User: The target is a DUF1871 domain-containing protein from Bdellovibrio, possibly just one domain of it, and the binder is an antibody Fv.

Target: MSDQTGYKEVLENLRRYLQHWDPVGVIPNLIKDGHAPSEYDSYAGPLYTLLASGASEEKVEEHLKQCLKYMGLHYVEKRDRAMAKSLHTYFKNSGF

Starting design: VH: EVKLLESGGGLVKPGGSLKLSCTASGILFGYYLMSWVRQIPEKRLEWVASINVYGEAKYPDSVAGRFTISRDNVRNILYLQMSSLRSEDTALYYCARLQNKDYWGQGTLVTVSS VL: DIVMTQAAFSNPVTLGTSASISCRSTKSLEDYLGDFNLYWYLQKPGQSPQLLIYQGSRRASGVPNRFSSSGSGTDFTLRISRVEAEDVGVYYCAQNDDMRYTFGGGTKLEIK

Structure prediction before any mutation:
């Protein structure tokens, strides 16, 4: 795959990963009601900063745990570990 | 478009009880952690309760055992049951979502006075 | 619990100049990942509070870039460049830990 991914494109993709993760569960309702699926947009920047620092998959998982705690949600090992792995793999392969 | 509206405040004697309500509209209420924050007029903000989507609640020591937060996710109402009220509980009580995209009501005034 | 401490008043400022508001916590707010569990709110006269800064230094949606926050560990500073009349109000720092919130005492920004 081409390494033409820029900062803007990486941020947009991180937003999409977060929307698919959707631990609150609101994204389908937002889309159905014609709203932008922006619930997690404020989490994309911090996530980019973490990934750009060279964070391990384990550090990404700990970051997601902190986000969940902030949202008042429980950690779900299968869902959240898989997301941390996906984010880490995506960023490693993005050429950043 | 998001609206949080508190009600149920008023004058109550020390040792008395009062139940506050907060009606939420324009928000998917049942999906969010919700909080009560109080403010003595022109003084500091003090967090007093939070409840997550599972019904788990947290309180500071100043109100633990006296206040109970609860939620009705069908009617989109947040509650604060207050008992054993003291003069230091006199404050404006805000209903709030305290996240990176925050929402606050206008507050309901509770006055505890003999 | 973590205590957040602020001076009650900032030095009065002239419109168009810079202001700084300090906040101190009793424990480090640095998380495992190097971010800070620190938040700033503004309460304008007669209004409810509103979020300005989250996770130590990130501006909330719609907040102008003349607001910035810096610090490390237990000492944090909110800076407002080119202060405007609409910036008048009380600034609160806050922290969140596992659904528990602690607010500072608030710092009133005054214009000369």
């Amino acid at each position: 795959m081409s390494d033409q991914t820029g900062y803007k494109e990486v941020l947009e993709n991180l937003r999409r990963y977060l929307q698919h993760w959707d631990p609150v569960g609101v994204i389908p309702n937002l889309i159905k009601d014609g709203h932008a699926p922006s619930e997690y947009d404020s989490y994309a920047g911090p996530l980019y900063t973490l990934l750009a620092s060279g964070a391990s998959e384990e550090k990404v998982e700990e970051h997601l745990k902190q986000c969940l705690k902030y949202m008042g949600l429980h950690y779900v090992e299968k869902r959240d570990r898989a997301m941390a792995k996906s984010l880490h793999t995506y960023f490693k392969n993005s050429g950043f | 478009e998001v609206k949080l509206l508190e009600s149920g405040g008023g004058l109550v004697k020390p040792g008395g009880s009062l139940k506050l309500s907060c009606t939420a509209s324009g928000i998917l209420f049942g999906y969010y952690l919700m909080s009560w924050v109080r403010q003595i007029p022109e003084k500091r903000l003090e967090w007093v309760a939070s409840i997550n989507v599972y019904g788990e609640a947290k309180y500071p020591d100043s109100v633990a055992g006296r206040f109970t937060i609860s939620r009705d996710n069908v009617r989109n109402i947040l509650y604060l049951q207050m008992s054993s009220l003291r003069s230091e509980d006199t404050a404006l009580y805000y209903c709030a979502r305290l996240q990176n995209k925050d929402y606050w009501g206008q507050g309901t005034l509770v006055t505890v006075s003999s | 619990d973590i205590v957040m401490t602020q001076a009650a008043f900032s030095n009065p400022v002239t419109l168009g100049t810079s202001a700084s508001i300090s906040c101190r916590s009793t424990k480090s707010l640095e998380d495992y990942l190097g971010d800070f569990n620190l938040y700033w709110y503004l309460q304008k006269p007669g209004q409810s509070p509103q979020l300005l800064i989250y996770q130590g230094s990130r501006r909330a949606s719609g907040v102008p870039n003349r607001f910035s926050s810096s610090g490390s560990g237990t000492d944090f500073t909110l800076r407002i460049s080119r202060v405007e009349a609409e910036d008048v109000g009380v600034y609160y720092c806050a922290q969140n830990d596992d659904m528990r919130y602690t607010f500072g005492g608030g710092t009133k920004l005054e214009i000369k």

How does the antibody sit?

Advisor: All structures and binding outcomes here are predictions, with no affinity measurements behind them. Numbering runs sequentially along each chain.

Heavy-chain CDR-H1 covers target Val24 to Val26, Asn29 and Glu39, while CDR-H2 meets the target loop from Gly72 to His74. In CDR-H3, Arg97 forms a salt bridge with target Glu39, and Gln99 and Asn100 hydrogen-bond to target Tyr70. Light-chain Tyr39 and Asn96 also flank that tyrosine, and the light chain extends over target helices carrying Ser42 to Leu50 and Lys59 to Lys69.

User: What does heavy-chain p.Glu56Gln do in the first round?

Advisor: It is predicted to weaken binding sharply. Glu56, in CDR-H2, hydrogen-bonds to target His74, and the variant cannot be placed reliably. Glutamine has a similar size but no charge, which suggests that the histidine favors a carboxylate partner.

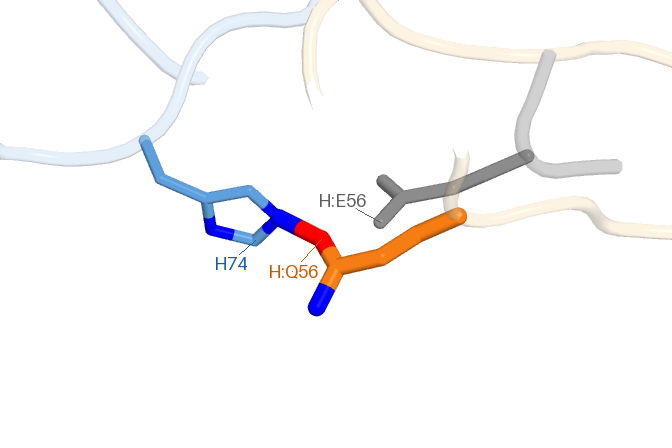
Heavy-chain p.Glu56Gln beside target His74, with the old side chain gray, the new one orange and target residues blue. The close-ups each come from a single predicted structure, whose polar contacts are dashed; the text follows the consensus of the predictions, so the two can differ.

User: And light-chain p.Tyr32Lys?

Advisor: Predicted affinity falls. This CDR-L1 tyrosine rests against target Glu62, which lysine only grazes despite its opposite charge. Heavy-chain contacts with target Val26, Gly72 and Ser42 loosen, while others appear at Met71 and Gln66. A broad ring seems to serve better here than a flexible cation.

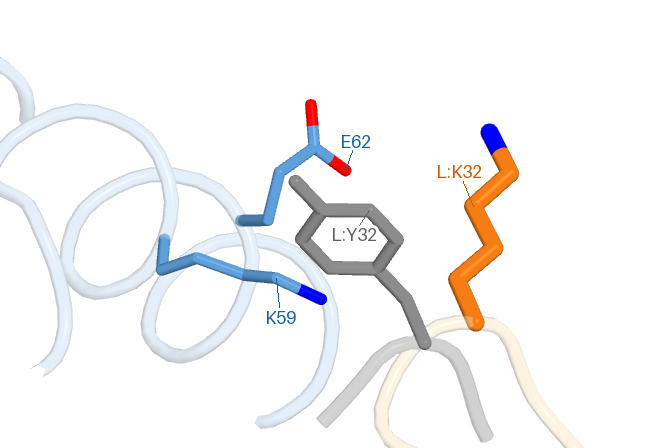
Light-chain p.Tyr32Lys with target Lys59 and Glu62.

User: What about heavy-chain p.Leu28Val together with p.Tyr32Phe?

Advisor: The predicted effect is strongly negative. In CDR-H1, Leu28 lies against target Val26 and Asn29, while Tyr32 covers Val24 and Val26 and hydrogen-bonds to Glu39. The variant has no dependable placement. Valine's shorter reach or phenylalanine's missing hydroxyl could be responsible, but the pair cannot be separated.

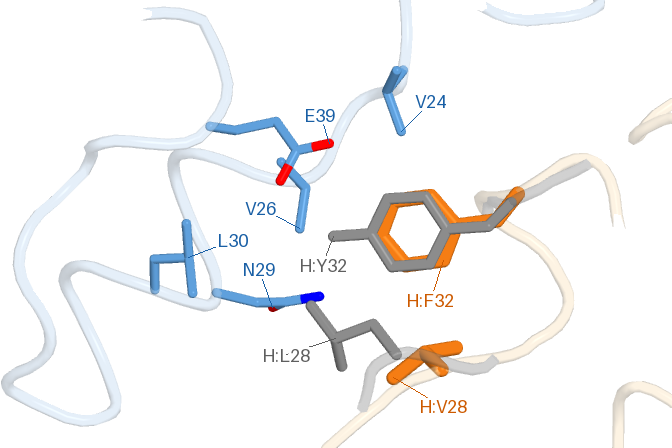
Heavy-chain p.Leu28Val and p.Tyr32Phe with target Val24, Val26, Asn29, Leu30 and Glu39.

User: How does light-chain p.Leu33Ala fare?

Advisor: It is expected to be a stronger binder and becomes the current lead. The CDR-L1 leucine touches target Leu50, Lys59 and His63, whereas alanine meets only Leu50. A methyl group may keep the useful hydrophobic contact without crowding the polar neighbors.

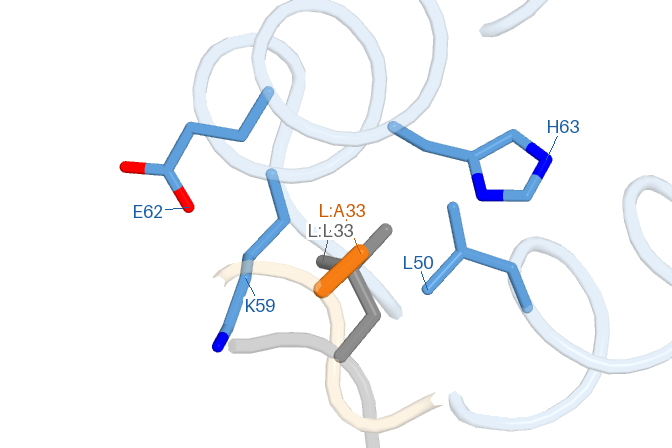
Light-chain p.Leu33Ala with target Leu50, Lys59, Glu62 and His63.

User: With Ala33 carried forward, what do light-chain p.Tyr39Leu and p.Tyr54Gln do together?

Advisor: Predicted affinity falls steeply. In CDR-L1, leucine loses the tyrosine's steady contact with target Tyr70. At framework position 54, tyrosine lies against target Ser42 and bonds to its backbone, while glutamine offers only a hydrogen bond to that serine. The salt bridge from heavy-chain Arg97 to target Glu39 also disappears. Either ring may help seat the antibody.

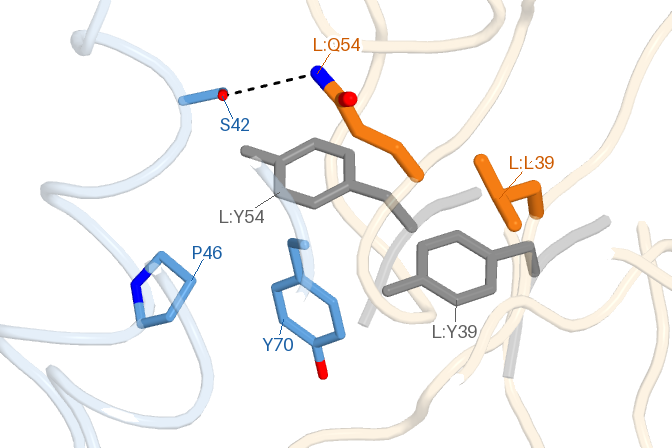
Light-chain p.Tyr39Leu and p.Tyr54Gln with target Ser42, Pro46 and Tyr70.

User: What happens with heavy-chain p.Leu98Ala?

Advisor: It ranks far worse. Leu98 merely brushes target Tyr70, so alanine gives up little direct contact. However, heavy-chain Arg97 loses its salt bridge to target Glu39, and heavy-chain Asn52 its bond to the target Gly72 backbone. The leucine probably supports the shape of CDR-H3.

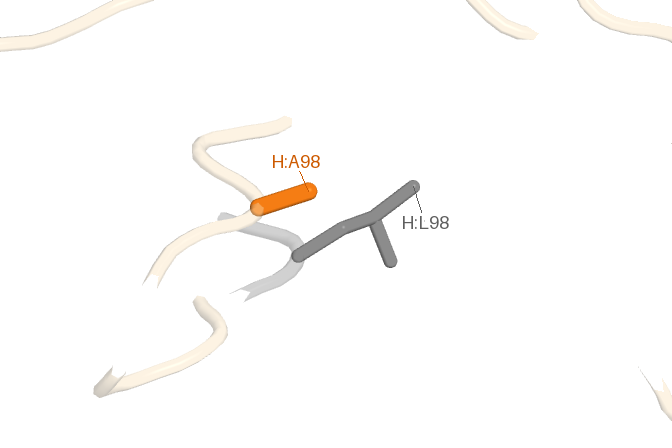
Heavy-chain p.Leu98Ala, with no target residue near enough to draw.

User: And light-chain p.Arg58His?

Advisor: The mutation is predicted to weaken binding. Arg58, in CDR-L2, stretches across target Gly45 and Pro46 to hydrogen-bond with Thr49. Histidine keeps only Pro46, and light-chain Gln55 loses touch with that proline. This helix face appears to suit a long hydrogen-bond donor.

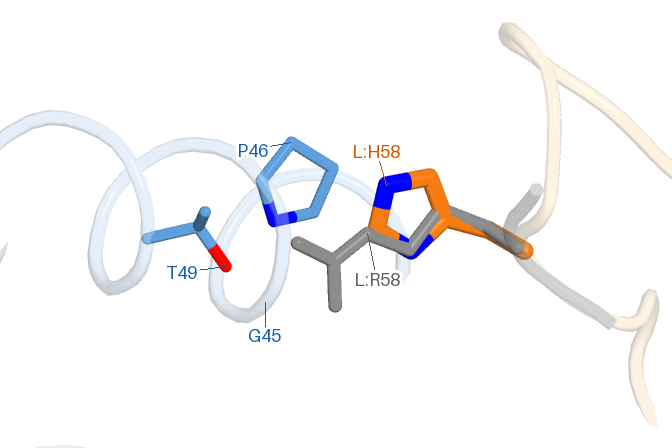
Light-chain p.Arg58His with target Gly45, Pro46 and Thr49.

User: What about heavy-chain p.Tyr31Ile?

Advisor: This is expected to be a much weaker binder. The CDR-H1 tyrosine covers target Val24, Gly25 and Val26 and hydrogen-bonds to Asn29. Isoleucine retains only the valines, and heavy-chain Leu28 slips off target Val26. A branched, wholly nonpolar side chain may fit this edge poorly.

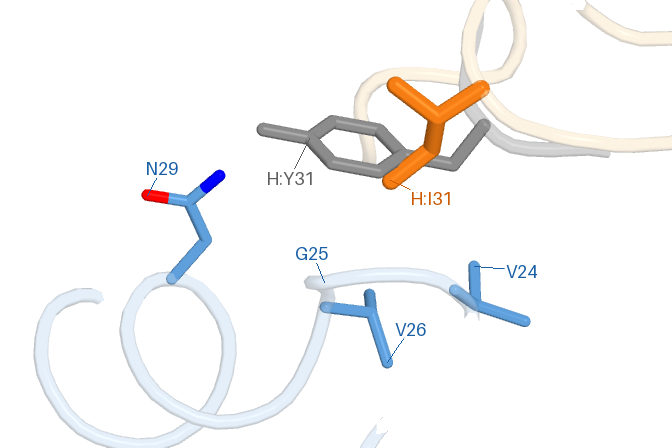
Heavy-chain p.Tyr31Ile with target Val24, Gly25, Val26 and Asn29.

User: How does heavy-chain p.Asn52Leu compare?

Advisor: It ranks far below the current lead. Asn52, in CDR-H2, sits against target Gly72 and hydrogen-bonds to its backbone, and with leucine the binding arrangement becomes uncertain. Leucine has a similar shape but no polar group, so exposed backbone probably needs a polar partner here.

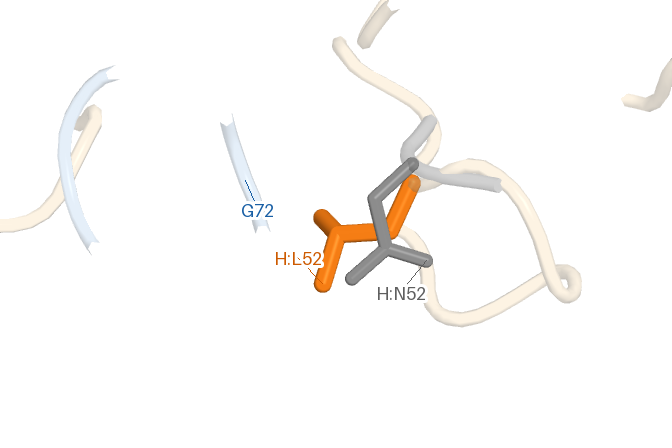
Heavy-chain p.Asn52Leu near target Gly72, with the variant superimposed on the earlier design's pose.

User: What comes of heavy-chain p.Tyr54Phe with light-chain p.Arg58Ser?

Advisor: Predicted affinity falls sharply. Heavy-chain Tyr54, in CDR-H2, leans on target Leu73 and His74 and bonds to the His74 backbone. Phenylalanine lacks its hydroxyl, while serine lacks the arginine's reach toward target Thr49. No trustworthy placement emerges, and either mutation could contribute.

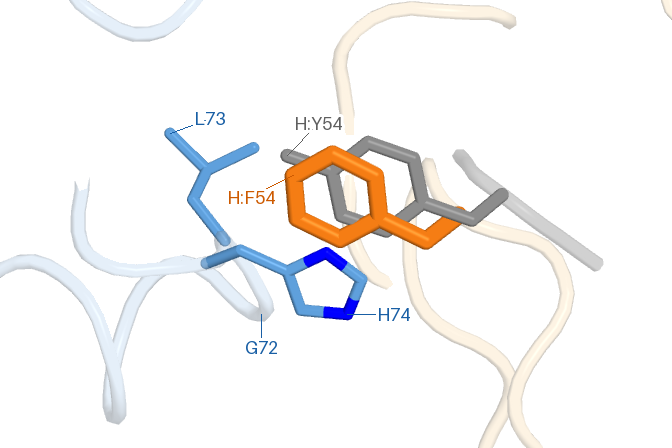
Heavy-chain p.Tyr54Phe with target Gly72, Leu73 and His74, the variant overlaid on the earlier design's pose.

User: And light-chain p.Asp98Glu?

Advisor: The predicted effect is negative. This CDR-L3 aspartate touches target Lys69, and the longer glutamate adds a salt bridge to it. Light-chain Tyr32 gains target Gln66, while light-chain Gln55 loses target Pro46. These contacts do not readily explain the decline, though exposed salt bridges often contribute little.

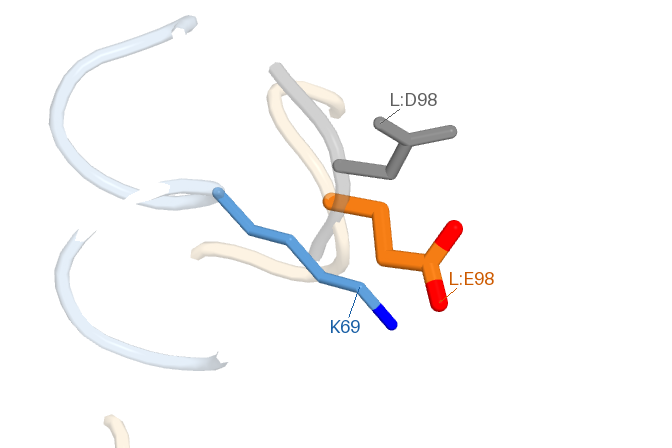
Light-chain p.Asp98Glu beside target Lys69.

User: What does light-chain p.Tyr54Asn do?

Advisor: It ranks worse. Asparagine hardly reaches target Ser42 and loses the tyrosine's backbone bond. Light-chain Asn37 and Gln55 pick up target Tyr70, but CDR-H3 loses its Glu39 salt bridge and some contact with Tyr70 and Ser42. As the glutamine variant hints, this ring may steady the neighboring heavy-chain loop.

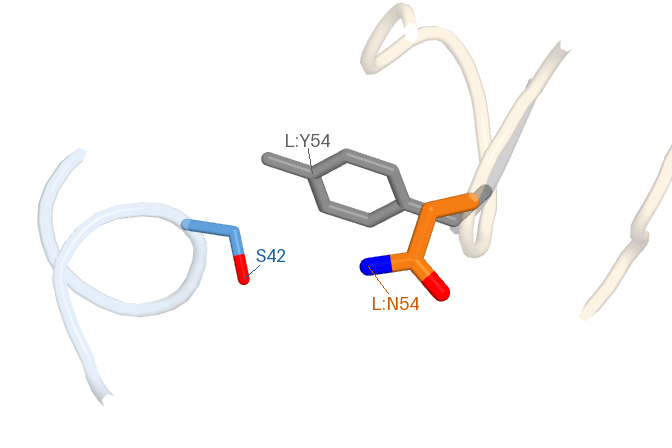
Light-chain p.Tyr54Asn near target Ser42, with the old binder superimposed on the new pose.

User: What about heavy-chain p.Asn100His?

Advisor: Predicted affinity falls. The CDR-H3 asparagine hydrogen-bonds to target Ser42 and Tyr70. Histidine keeps the Ser42 bond and adds contact with Tyr43, but now bonds to Tyr70 only through its own backbone. Binder contacts with target Val26 and Lys69 also go. The compact amide seems better suited to bridging Ser42 and Tyr70.

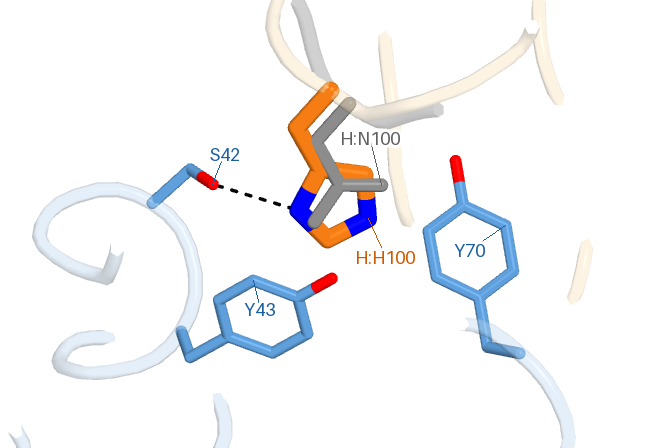
Heavy-chain p.Asn100His with target Ser42, Tyr43 and Tyr70.

User: And heavy-chain p.Tyr31Arg with light-chain p.Asp31Asn?

Advisor: The pair is predicted to strengthen binding, and both mutations join Ala33 in the current lead. Arginine keeps only target Val26, giving up the tyrosine's contacts with Val24, Gly25 and Asn29. In CDR-L1, asparagine just skims target Gln66, which aspartate rests against.

The contacts do not explain the gain, and neither mutation can take sole credit. Both shift the binder's charge in the positive direction, which may matter. Arginine also lacks the Asn29 bond, so its loss alone is unlikely to explain the isoleucine result.

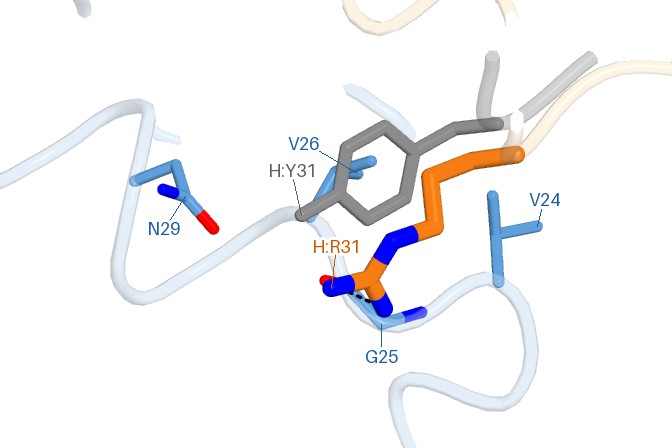
Heavy-chain p.Tyr31Arg with target Val24, Gly25, Val26 and Asn29.

User: On that background, how do heavy-chain p.Tyr54Leu and p.Leu98Val fare?

Advisor: The variant is expected to be a far weaker binder, and its position on the target is unresolved. Leucine removes the ring and hydroxyl facing target Leu73 and His74, while valine shortens the possible CDR-H3 support near Tyr70. Both fit earlier declines at these positions, but their shares are unknown.

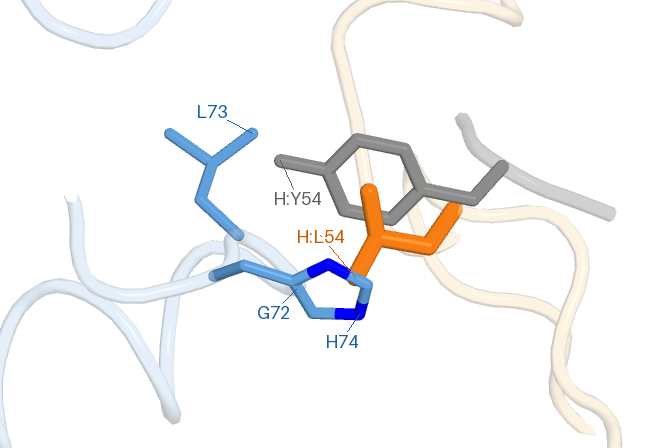
Heavy-chain p.Tyr54Leu with target Gly72, Leu73 and His74, the variant placed on the earlier design's pose.

User: What happens with light-chain p.Tyr39Asn?

Advisor: It is predicted to weaken binding. Asparagine scarcely meets target Tyr70, and heavy-chain Gln99 also stops resting against that residue, although light-chain Ala33 gains target His63. Neither asparagine nor leucine maintains the tyrosine's contact, suggesting that a large ring is needed.

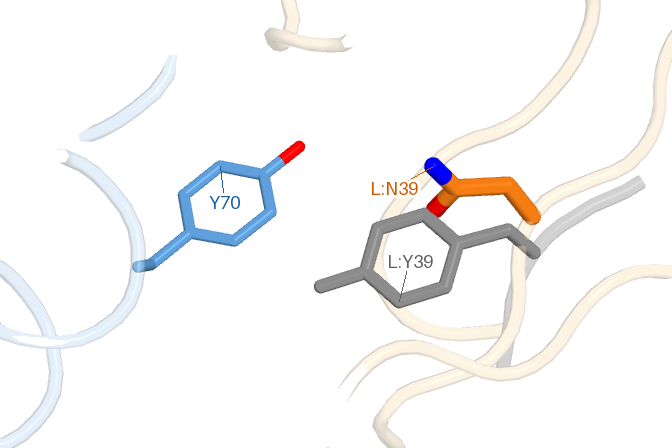
Light-chain p.Tyr39Asn beside target Tyr70.

User: And light-chain p.Tyr54His?

Advisor: The predicted effect is negative. Histidine still lies against target Ser42 but loses the bond to its backbone. Glutamine, asparagine and histidine all lack that bond, so tyrosine's combination of ring and far-reaching hydroxyl probably matters.

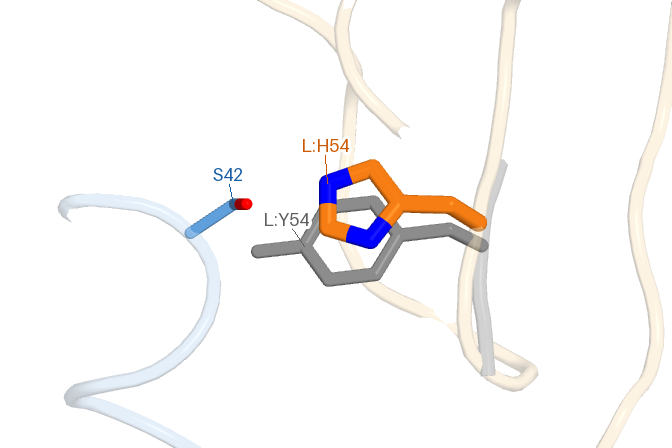
Light-chain p.Tyr54His beside target Ser42.

User: Which design ranks best overall?

Advisor: It is the one carrying heavy-chain p.Tyr31Arg with light-chain p.Asp31Asn and p.Leu33Ala. It ranks far better than the start, and its predicted interface is moderately confident.

Final design: VH: EVKLLESGGGLVKPGGSLKLSCTASGILFGRYLMSWVRQIPEKRLEWVASINVYGEAKYPDSVAGRFTISRDNVRNILYLQMSSLRSEDTALYYCARLQNKDYWGQGTLVTVSS VL: DIVMTQAAFSNPVTLGTSASISCRSTKSLENYAGDFNLYWYLQKPGQSPQLLIYQGSRRASGVPNRFSSSGSGTDFTLRISRVEAEDVGVYYCAQNDDMRYTFGGGTKLEIK

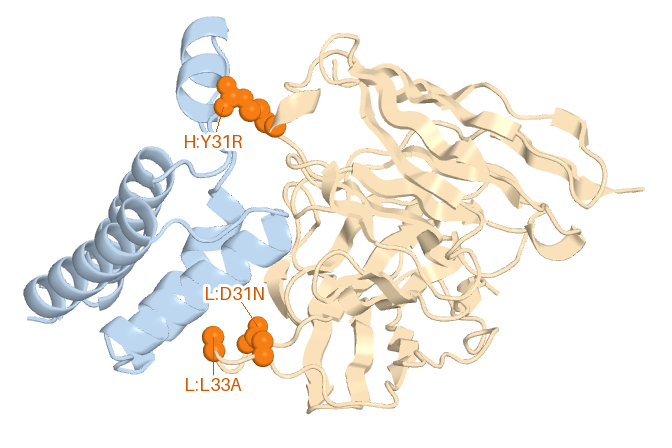
The whole final complex, with the target pale blue, the binder pale orange and side chains that differ from the start as orange spheres.

User: What does this target want from a binder?

Advisor: The predictions favor enclosing target Tyr70 with an aromatic ring at light-chain 39 and amides at heavy-chain 99 and 100, with heavy-chain Leu98 as likely support. Target Ser42 prefers tyrosine at light-chain 54, and the helix from Gly45 to Thr49 suits a long donor, light-chain Arg58.

Along target Gly72 to His74, the predictions favor a small polar residue at heavy-chain 52, a carboxylate at 56 and probably tyrosine at 54, which changes only in paired mutations. The best design also keeps heavy-chain Arg97 paired with target Glu39, and heavy-chain Leu28 and Tyr32 over the target valines.

At the edges, the predictions favor a small side chain at light-chain 33, a ring at light-chain 32, and heavy-chain Arg31 together with light-chain Asn31. They argue against isoleucine at heavy-chain 31, shrinking the central tyrosines or heavy-chain Leu98, stripping polar groups from CDR-H2, and assuming that an added charge pair will help.